The starting design is a 118-residue nanobody that sits with all three of its CDR loops against the target, an acetyltransferase annotated as a ribosomal protein N-acetylase.

Target sequence: MIRTKRLIIKPLTGDELKKHIASPEELANGMGLIPSQTLADENTKEAIINDLLPNLEDSNKDPLFYTMWMIIEKNKRAIVGGICFHGEPDKNGEIEIGYGTDYEYRNKGIMTEAIAGLIQWLKNDNRVKKIRAETEADNISSVRVLEKNHFNVFQSKDDSVILKLELK

Starting nanobody: QVKLEESGGGLVQAGGSLRLSCAASGSTTLLFLTGWFRQAPGKEREFVADIKAFGSDTYYADSVKGRFTIYRDNYKNTVYLQMNSLKPEDTAVYYCNARKFFSIRKYWGQGTQVTVSS

A model of the two together, with the target as the first chain:
Amino acid sequence: MIRTKRLIIKPLTGDELKKHIASPEELANGMGLIPSQTLADENTKEAIINDLLPNLEDSNKDPLFYTMWMIIEKNKRAIVGGICFHGEPDKNGEIEIGYGTDYEYRNKGIMTEAIAGLIQWLKNDNRVKKIRAETEADNISSVRVLEKNHFNVFQSKDDSVILKLELK
Amino acid sequence: QVKLEESGGGLVQAGGSLRLSCAASGSTTLLFLTGWFRQAPGKEREFVADIKAFGSDTYYADSVKGRFTIYRDNYKNTVYLQMNSLKPEDTAVYYCNARKFFSIRKYWGQGTQVTVSS
Repeated sequence: MIRTKRLIIKPLTGDELKKHIASPEELANGMGLIPSQTLADENTKEAIINDLLPNLEDSNKDPLFYTMWMIIEKNKRAIVGGICFHGEPDKNGEIEIGYGTDYEYRNKGIMTEAIAGLIQWLKNDNRVKKIRAETEADNISSVRVLEKNHFNVFQSKDDSVILKLELK
Repeated sequence: QVKLEESGGGLVQAGGSLRLSCAASGSTTLLFLTGWFRQAPGKEREFVADIKAFGSDTYYADSVKGRFTIYRDNYKNTVYLQMNSLKPEDTAVYYCNARKFFSIRKYWGQGTQVTVSS
């Protein structure tokens, strides 16, 4: 669990993921939280059913890299978005992250703060040497979030950009 | 690394059928095979079909509706395109694509050639 000034960033257990796909509202309400509309969508259900849950059943995999991390805003007691890793660090110590914020909570520095907290947490893991993130080239808000966390553009393609941050 | 491999292309007579396959390998955590595009010589790449990752919702370009069927085999991590009643205008290189959850990067295979003769 990661704590920042405004946020709690909580990895879900396999049982919590199962509860979430059954009823995002009941999971959130059981935690005393307002549910996220983004994390309740069809794409999130697919990610949980077809990828995260099967990987969590593999005892050779680190569960913290194969789950959804909820971003919780403390004062509103609301789930405002999520972060996922796209697997464990590779042989070069590189890890890939993806993230999404509910529309109502965008442009409030929430994701910038969440990623800053995640970076500090990852610095304590000796396996992690660099972080990769990919976004649309015209998604100015996402690029700024990553640049404010000191990611540098590694590669630009027609409609996407890859940014990286060296940790070690 | 993500690697997408298309297969199943070839030469076929008009009215014939082919089944294309797309398999993903490598760093496939949260990778979703999403659909097929095609590109004929001298033309832009065009959408053919896609499949929603949750459920069985499918979407087709008007030019292929009723003739092409997209489907997924989740345990093989493979997407198929069944192409029936093929026409010469279906001649193209066919590419599958994929995306990762919470990422907008599109992954493409090398393509497989489909040639439909009169």

Residues are numbered sequentially along each chain, not by an antibody scheme. CDR1 and CDR2 rest on a helical stretch of the target around Glu46 and Asp51, with CDR1 also reaching the target's His86 loop. In CDR3, Phe101 and Phe102 lie between that helical region and the target's strands, while Ile104 and Arg105 meet the strand carrying Glu134 and Glu136.

All structures and outcomes here are model predictions, untested by experiment. Each mutant is built on the best design so far, called the parent. Mutated residues always belong to the nanobody, and the residues they contact belong to the target.

## Mutant 1: position 54

Phe54 in CDR2, which rests against the target's Glu46 and Ile49, goes to Gly. Predicted binding under this mutation is improved, and the mutant becomes the parent. Gly54 only grazes Glu46 and Asn50. Removing the ring may let the loop settle closer to this largely polar helix.

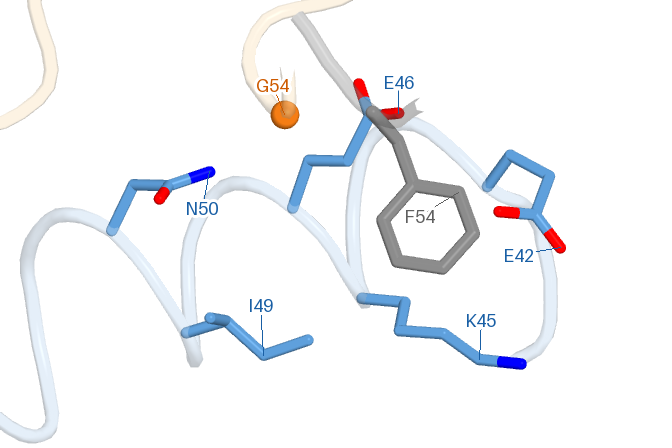
Phe54 to Gly near target Glu46, Ile49 and Asn50, with the old side chain gray, the new one orange and target residues blue. Dashes in these pictures mark polar contacts in a single prediction; a bond that most other predictions lack is treated as absent in the text.

## Mutant 2: positions 29, 30 and 107

Thr29 goes to Ala, Leu30 to Thr and Tyr107 to His. In CDR1, Thr29 touches Tyr66, His86 and Gly87, while Leu30 nestles among Ala47, Asp51, Leu52, Cys84 and His86, its backbone hydrogen-bonded to Asp51. Tyr107 in CDR3 hydrogen-bonds to Glu134.

Predicted affinity stands far below the parent's, and no reliable binding geometry emerges. Shortening the well-embedded Leu30 is a plausible cause, though the mutations cannot be separated.

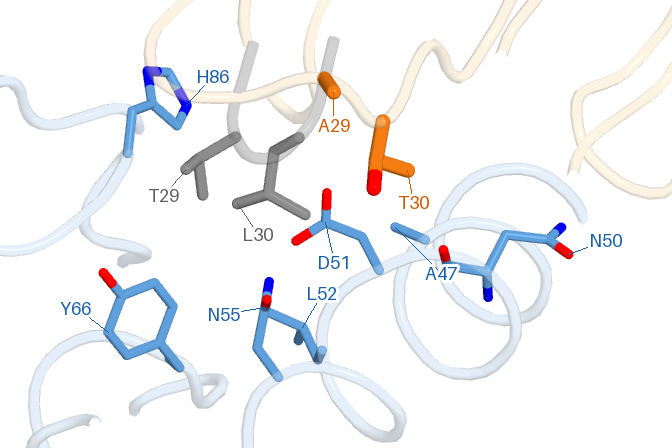
Leu30 to Thr and Thr29 to Ala, overlaid on the parent's pose, near target Asp51, Leu52 and His86.

## Mutant 3: positions 29, 53 and 106

Thr29, beside the His86 loop, goes to Leu. Ala53, which touches Glu46 and bonds to it through the backbone, goes to His. Lys106, with no lasting contact, goes to Glu. Modelled binding drops steeply, and the nanobody cannot be placed with confidence. Larger side chains might crowd the interface, and Glu adds negative charge near an acidic surface.

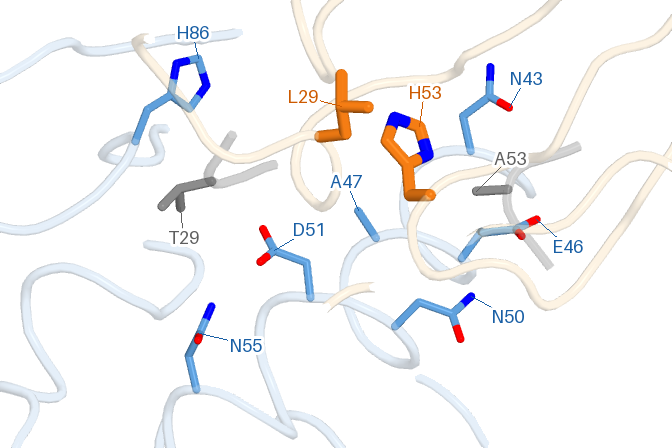
Ala53 to His and Thr29 to Leu near target Glu46, Asp51 and His86.

## Mutant 4: position 29

Thr29 goes to Leu alone, changing the side chain that meets Tyr66, His86 and Gly87. This variant is predicted to bind much worse, again without a dependable pose. Leu29 is therefore enough to upset this parent, perhaps because the loop, as it sits here, cannot accommodate it.

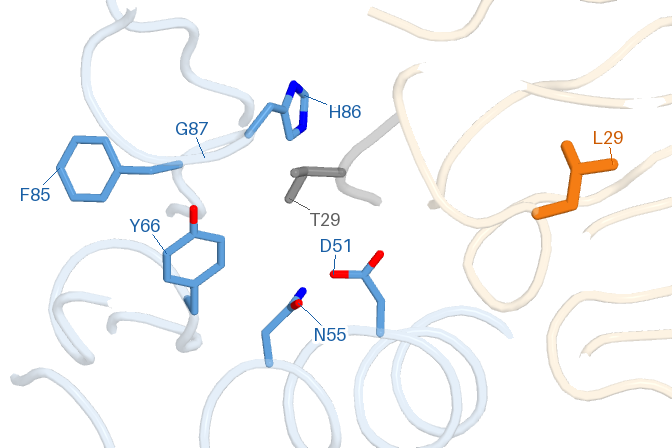
Thr29 to Leu, overlaid on the parent's pose, near target Tyr66, His86 and Gly87.

## Mutant 5: positions 32, 54 and 105

Consider Phe32 to Ile, Gly54 to Asp and Arg105 to Lys. Phe32 lies against Ala47 and Asp51, Gly54 skims the helix, and Arg105 touches Ser160 and forms a salt bridge with Glu134. Relative to the parent, computed affinity is lowered.

Lys105 keeps the salt bridge but loses Ser160, Ile32 makes no stable contact, and Asp54 just brushes Asn50. Lost packing and an acid placed near Glu46 could both contribute.

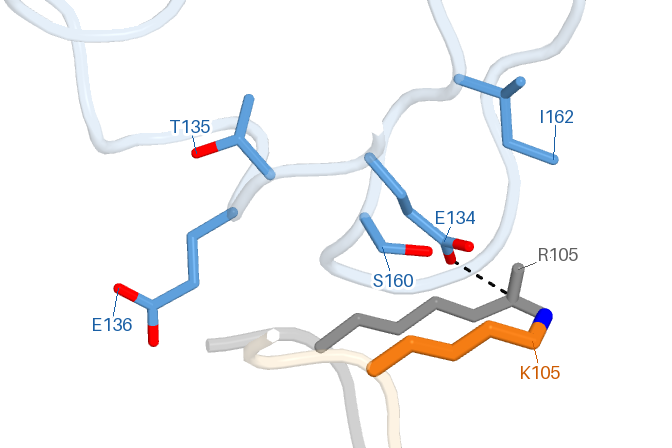
Arg105 to Lys near target Glu134 and Ser160.

## Mutant 6: positions 29, 30 and 100

Thr29 and Leu30, both against His86, go to Tyr and Met. Lys100 in CDR3, which also touches His86 and pairs with Glu96, goes to Pro. Predicted binding is severely impaired, with no trustworthy pose. Proline removes the charge and constrains the backbone, but the CDR1 mutations may matter as much.

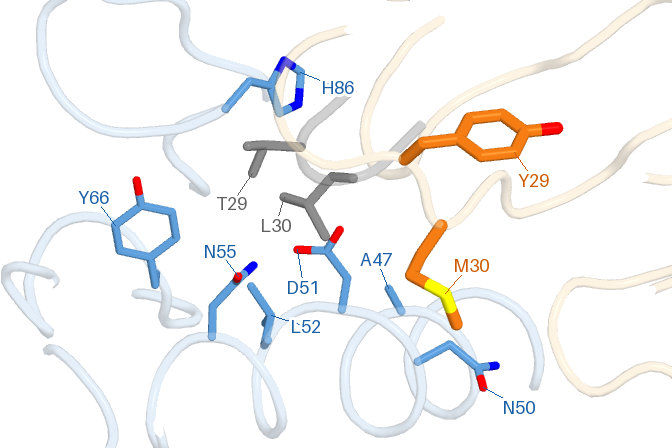
Leu30 to Met and Thr29 to Tyr, overlaid on the parent's pose, near target Asp51, Tyr66 and His86.

## Mutant 7: positions 55 and 101

Gly55, which has no regular contact, goes to Thr. Phe101, which lies on Asn43, Thr44, Ala47 and Cys84 with a backbone hydrogen bond to His86, goes to Leu. Expected affinity stands above the parent's, and both mutations are carried forward.

Thr55 hydrogen-bonds to Glu46 through both backbone and side chain. Leu101 keeps only the helix contacts. CDR1 also adjusts, with Thr29 now bonding to His86 and the Leu31 backbone to Asn50. The grip on Glu46 is an attractive explanation, although neither mutation is tried alone.

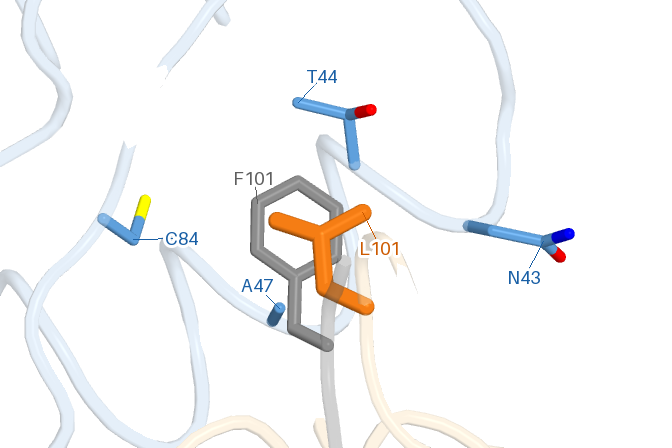
Phe101 to Leu near target Asn43, Thr44, Ala47 and Cys84.

## Mutant 8: position 55

Thr55, hydrogen-bonded to Glu46, goes to Arg. Predicted binding goes down sharply. Arg55 lies against Glu42 instead, the pose moves, and CDR1 loses its bonds to His86 and Asn50. A short hydroxyl side chain apparently suits this spot better than a long positive one, despite the surrounding acids.

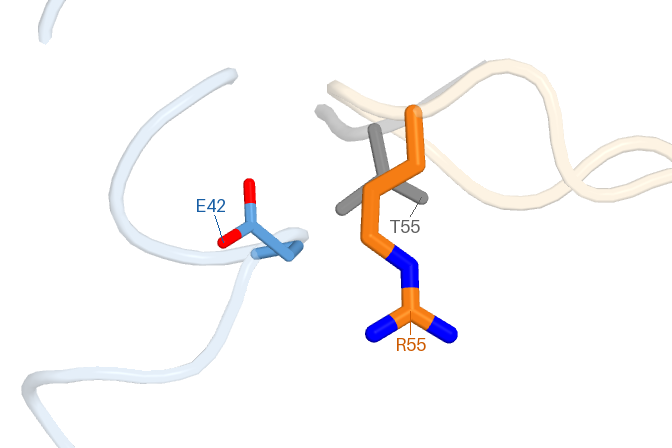
Thr55 to Arg near target Glu42, with the parent overlaid on the new pose.

## Mutant 9: position 104

Ile104 in CDR3, which leans on Glu136 and Asn139, goes to Thr. The variant is predicted to bind better and becomes the parent. Thr104 still touches Glu136 and adds backbone and side-chain hydrogen bonds to it. Threonine keeps isoleucine's branched shape while offering a hydroxyl, probably a better partner for a carboxylate.

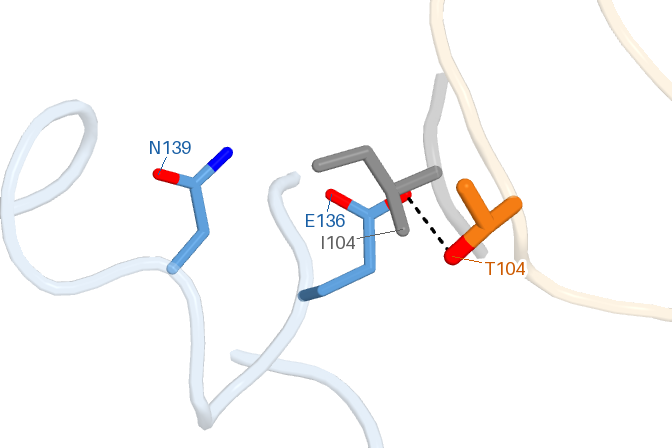
Ile104 to Thr near target Glu136 and Asn139.

## Mutant 10: positions 32 and 107

Consider Phe32 to His and Tyr107 to Ile. Phe32 now rests on Asn43 and Glu46, and Tyr107 hydrogen-bonds to Glu134. Modelled affinity is greatly lowered. Neither replacement keeps a contact, and the nanobody shifts, losing the backbone bond from Gly54 to Glu46, among others. Isoleucine cannot replace the tyrosine hydroxyl, which may explain part of the loss.

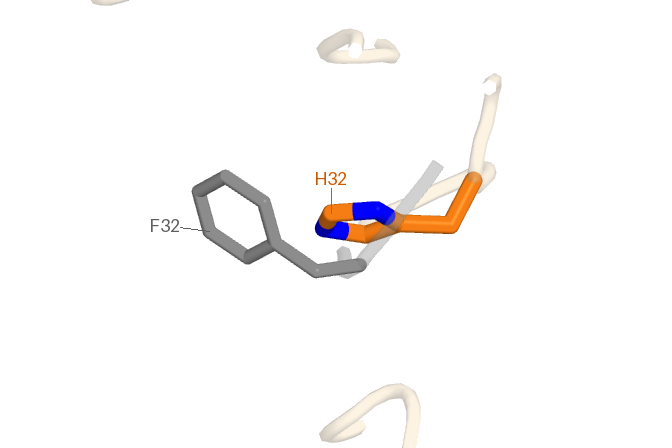
Phe32 to His, with the parent overlaid on the new pose and no target residue close enough to draw.

## Mutant 11: positions 29 and 32

Thr29, hydrogen-bonded to His86, goes to Leu, and Phe32, on Asn43 and Glu46, goes to Val. Predicted binding is strongly impaired. Leu29 reaches Asp51, Tyr66 and His86, but Val32 makes no lasting contact. The pose slides and several helix contacts disappear, suggesting that this parent cannot hold the smaller residue against the helix.

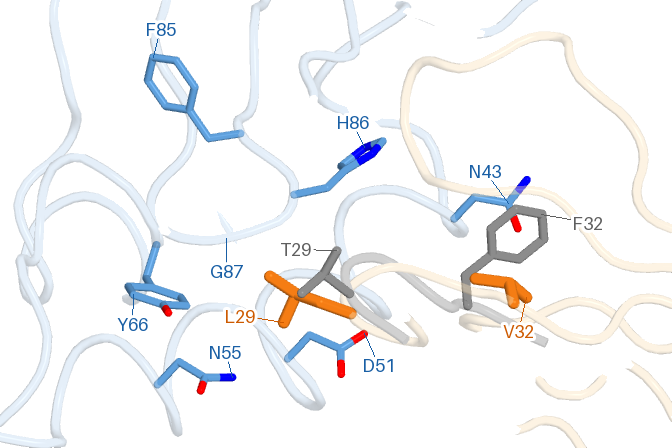
Thr29 to Leu and Phe32 to Val near target Asn43, Asp51, Tyr66 and His86.

## Mutant 12: positions 27, 30 and 105

Ser27, which grazes His86 and Glu96, goes to Ala. Leu30, against Leu52, Cys84 and His86, goes to Met. Arg105, bonded to Glu134 and Ser160, goes to Ala. Computed affinity stands below the parent's.

Met30 keeps leucine's contacts and adds Tyr66, while Ala27 loses touch and the pose changes. Ala105 meets Glu134 and Thr135 but cannot form a salt bridge, a likely cost.

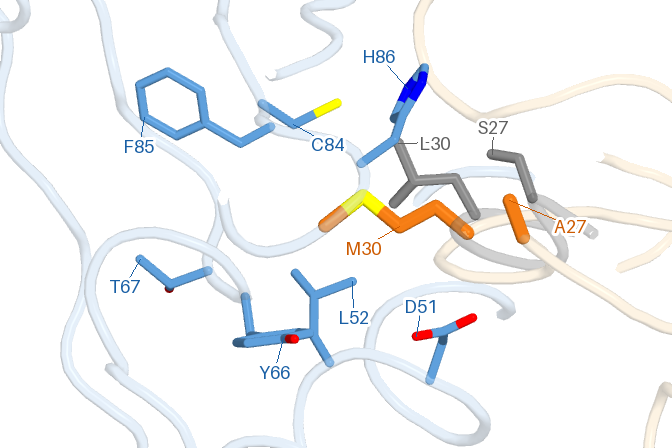
Leu30 to Met and Ser27 to Ala near target Leu52, Tyr66, Cys84 and His86.

## Mutant 13: positions 33, 34 and 103

Leu33 and Thr34 in CDR1, neither in steady contact, go to Arg and Ser. Ser103 in CDR3, which only brushes Glu136, goes to Arg. Predicted binding goes up, and all three are kept.

Arg103 lies along the strand, forms salt bridges with Glu134 and Glu136, and hydrogen-bonds to Ser160, while Arg105 gives up its bonds to Glu134 and Ser160. Elsewhere, Ser27 gains a bond to Glu96. Bridging two acids probably drives the gain, but indirect help from Arg33 and Ser34, still out of contact, remains possible.

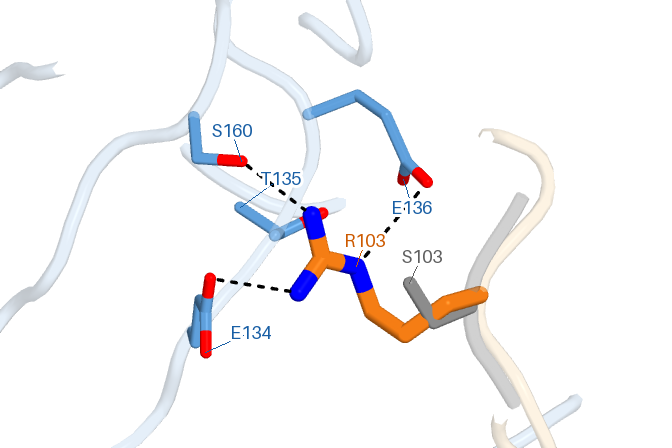
Ser103 to Arg near target Glu134, Thr135, Glu136 and Ser160.

## Mutant 14: positions 29, 32 and 99

Thr29, touching Asp51 and bonded to His86, goes to Leu. Phe32, on Asn43, Glu46 and Ala47, goes to Val. Arg99 in CDR3, without a stable contact, goes to Leu. This variant is predicted to bind better and takes over as parent.

Leu29 fits against Asp51, Tyr66 and His86, Val32 keeps all of phenylalanine's partners, and Leu99 grazes Asn43. The same CDR1 pair fares badly in mutant 11, so context matters. Leu99 or the mutations inherited from mutant 13 may let the loops sit differently, though the contacts do not reveal which.

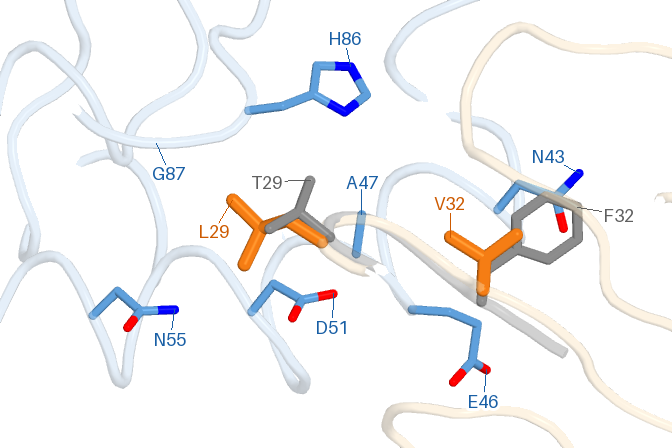
Thr29 to Leu and Phe32 to Val near target Asn43, Glu46, Ala47, Asp51 and His86.

## Mutant 15: positions 29, 32 and 101

Consider Leu29 to Asp, Val32 to Met and Leu101 to Ile. Leu29 meets Asp51, Tyr66 and His86, while Val32 and Leu101 both cover the helix around Asn43 and Ala47. Expected affinity is lowered substantially.

Asp29 retains only Tyr66, now with a hydrogen bond, Met32 retains only Asn43, and Ile101 touches Ala47 and Cys84. Leu30 loses its backbone bond to Asp51. Repulsion between Asp29 and the target's Asp51 may compound the poorer helix packing.

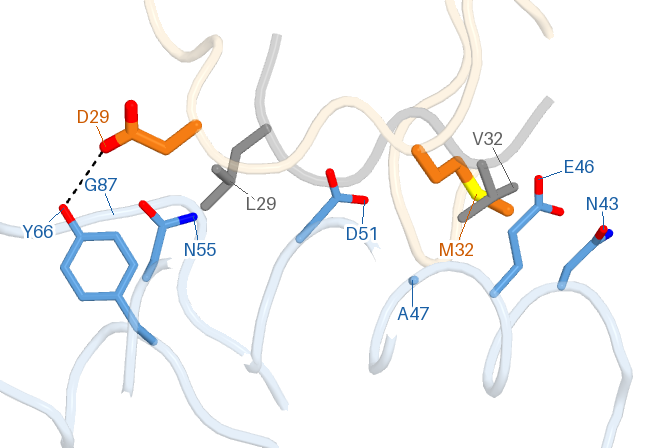
Leu29 to Asp and Val32 to Met near target Asn43, Asp51 and Tyr66.

## Mutant 16: positions 53 and 101

Ala53, against Asn50, and Leu101, against Asn43, Thr44 and Ala47, both go to Pro. Predicted binding is heavily impaired, and no convincing pose is found. Proline restricts the backbone and removes its amide hydrogen, so either loop could be distorted.

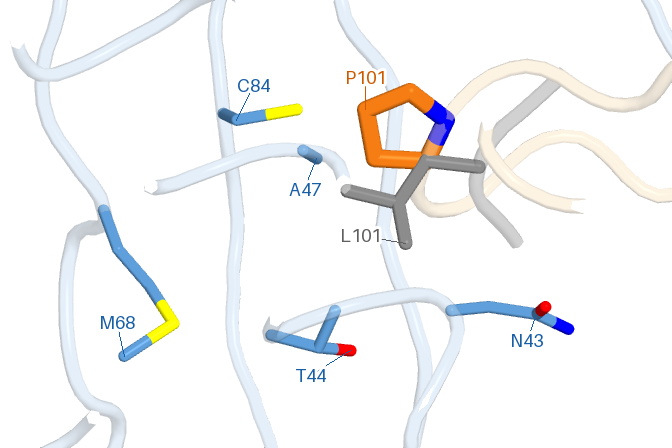
Leu101 to Pro near target Asn43, Thr44 and Ala47.

## Mutant 17: positions 29, 54 and 55

Leu29, against Asp51, Tyr66 and His86, goes to His. Gly54 and Thr55, both hydrogen-bonded to Glu46, go to Ala and Asp. Modelled affinity stands below the parent's. His29 keeps Tyr66 and His86 and bonds to Asp51, but both CDR2 residues let go of the target. Losing Glu46, which Asp55 would tend to repel, is the likelier cause.

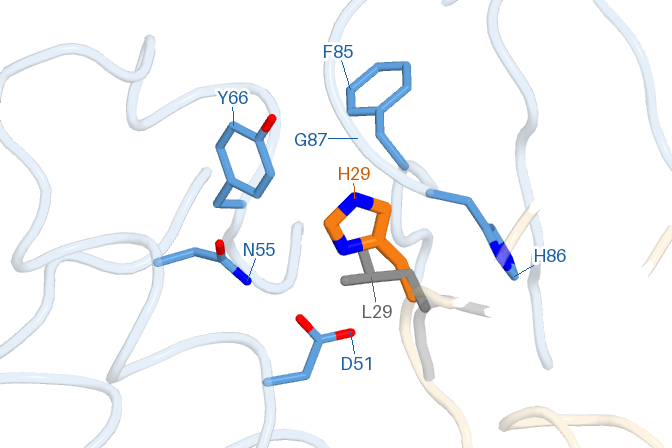
Leu29 to His near target Asp51, Tyr66 and His86.

## Mutant 18: positions 27, 33 and 101

Ser27, bonded to Glu96, goes to Val. Arg33, which skims Asn43, goes to Ser. Leu101, on the helix, returns to Phe. Predicted binding falls steeply, leaving no credible pose. Valine cannot keep the serine's side-chain hydrogen bonding, and since earlier parents accommodate Phe101, the ring cannot simply be blamed.

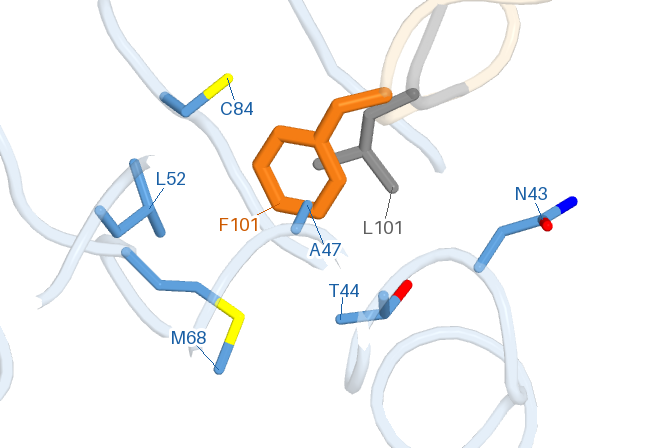
Leu101 to Phe near target Asn43, Thr44, Ala47 and Cys84.

## What the predictions favor

The best design is mutant 14, which combines the mutations from mutants 1, 7, 9, 13 and 14. It is predicted to bind far better than the start, with a confidently modelled interface.

Final nanobody: QVKLEESGGGLVQAGGSLRLSCAASGSTLLLVRSGWFRQAPGKEREFVADIKAGTSDTYYADSVKGRFTIYRDNYKNTVYLQMNSLKPEDTAVYYCNALKLFRTRKYWGQGTQVTVSS

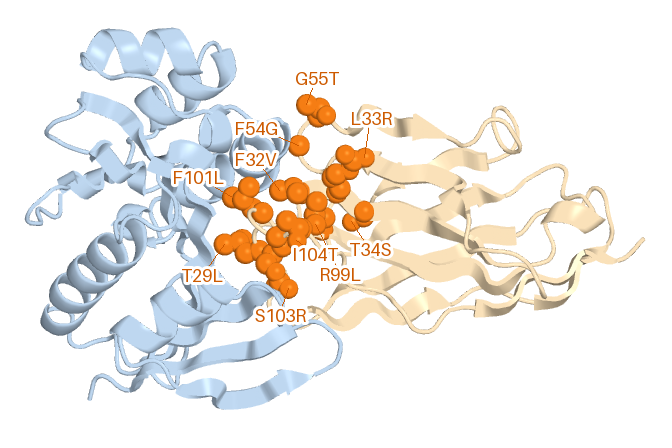
The final complex, with the target pale blue, the nanobody pale orange and side chains that differ from the start as orange spheres.

The predictions favor a hydrophobic center. The nanobody's Leu30 meets the target's Leu52, Cys84 and His86, and Leu101 covers Asn43, Thr44 and Ala47. Phe102, never mutated, contacts Leu39, Met68 and the strands around Cys84 and Tyr99. Leu29 and Val32 extend this packing, but succeed only alongside the later mutations.

Around that center, the target's acids want hydrogen-bond donors and well-placed positive charges. Its Glu46 is best served by Gly54 and Thr55, and its Glu134 and Glu136 by Arg103, Thr104 and Tyr107. The nanobody's Arg105 ends up paired with Asp138 and Asp159, its Lys52 with Glu42, and its Ser27 and Lys100 with Glu96.

The predictions disfavor Phe at nanobody position 54 and Arg at 55. With less certainty, because these mutations come in groups, they also argue against acids at 29, 54 or 55, proline in the contacting loops, and replacing Leu30, Arg105 or Tyr107.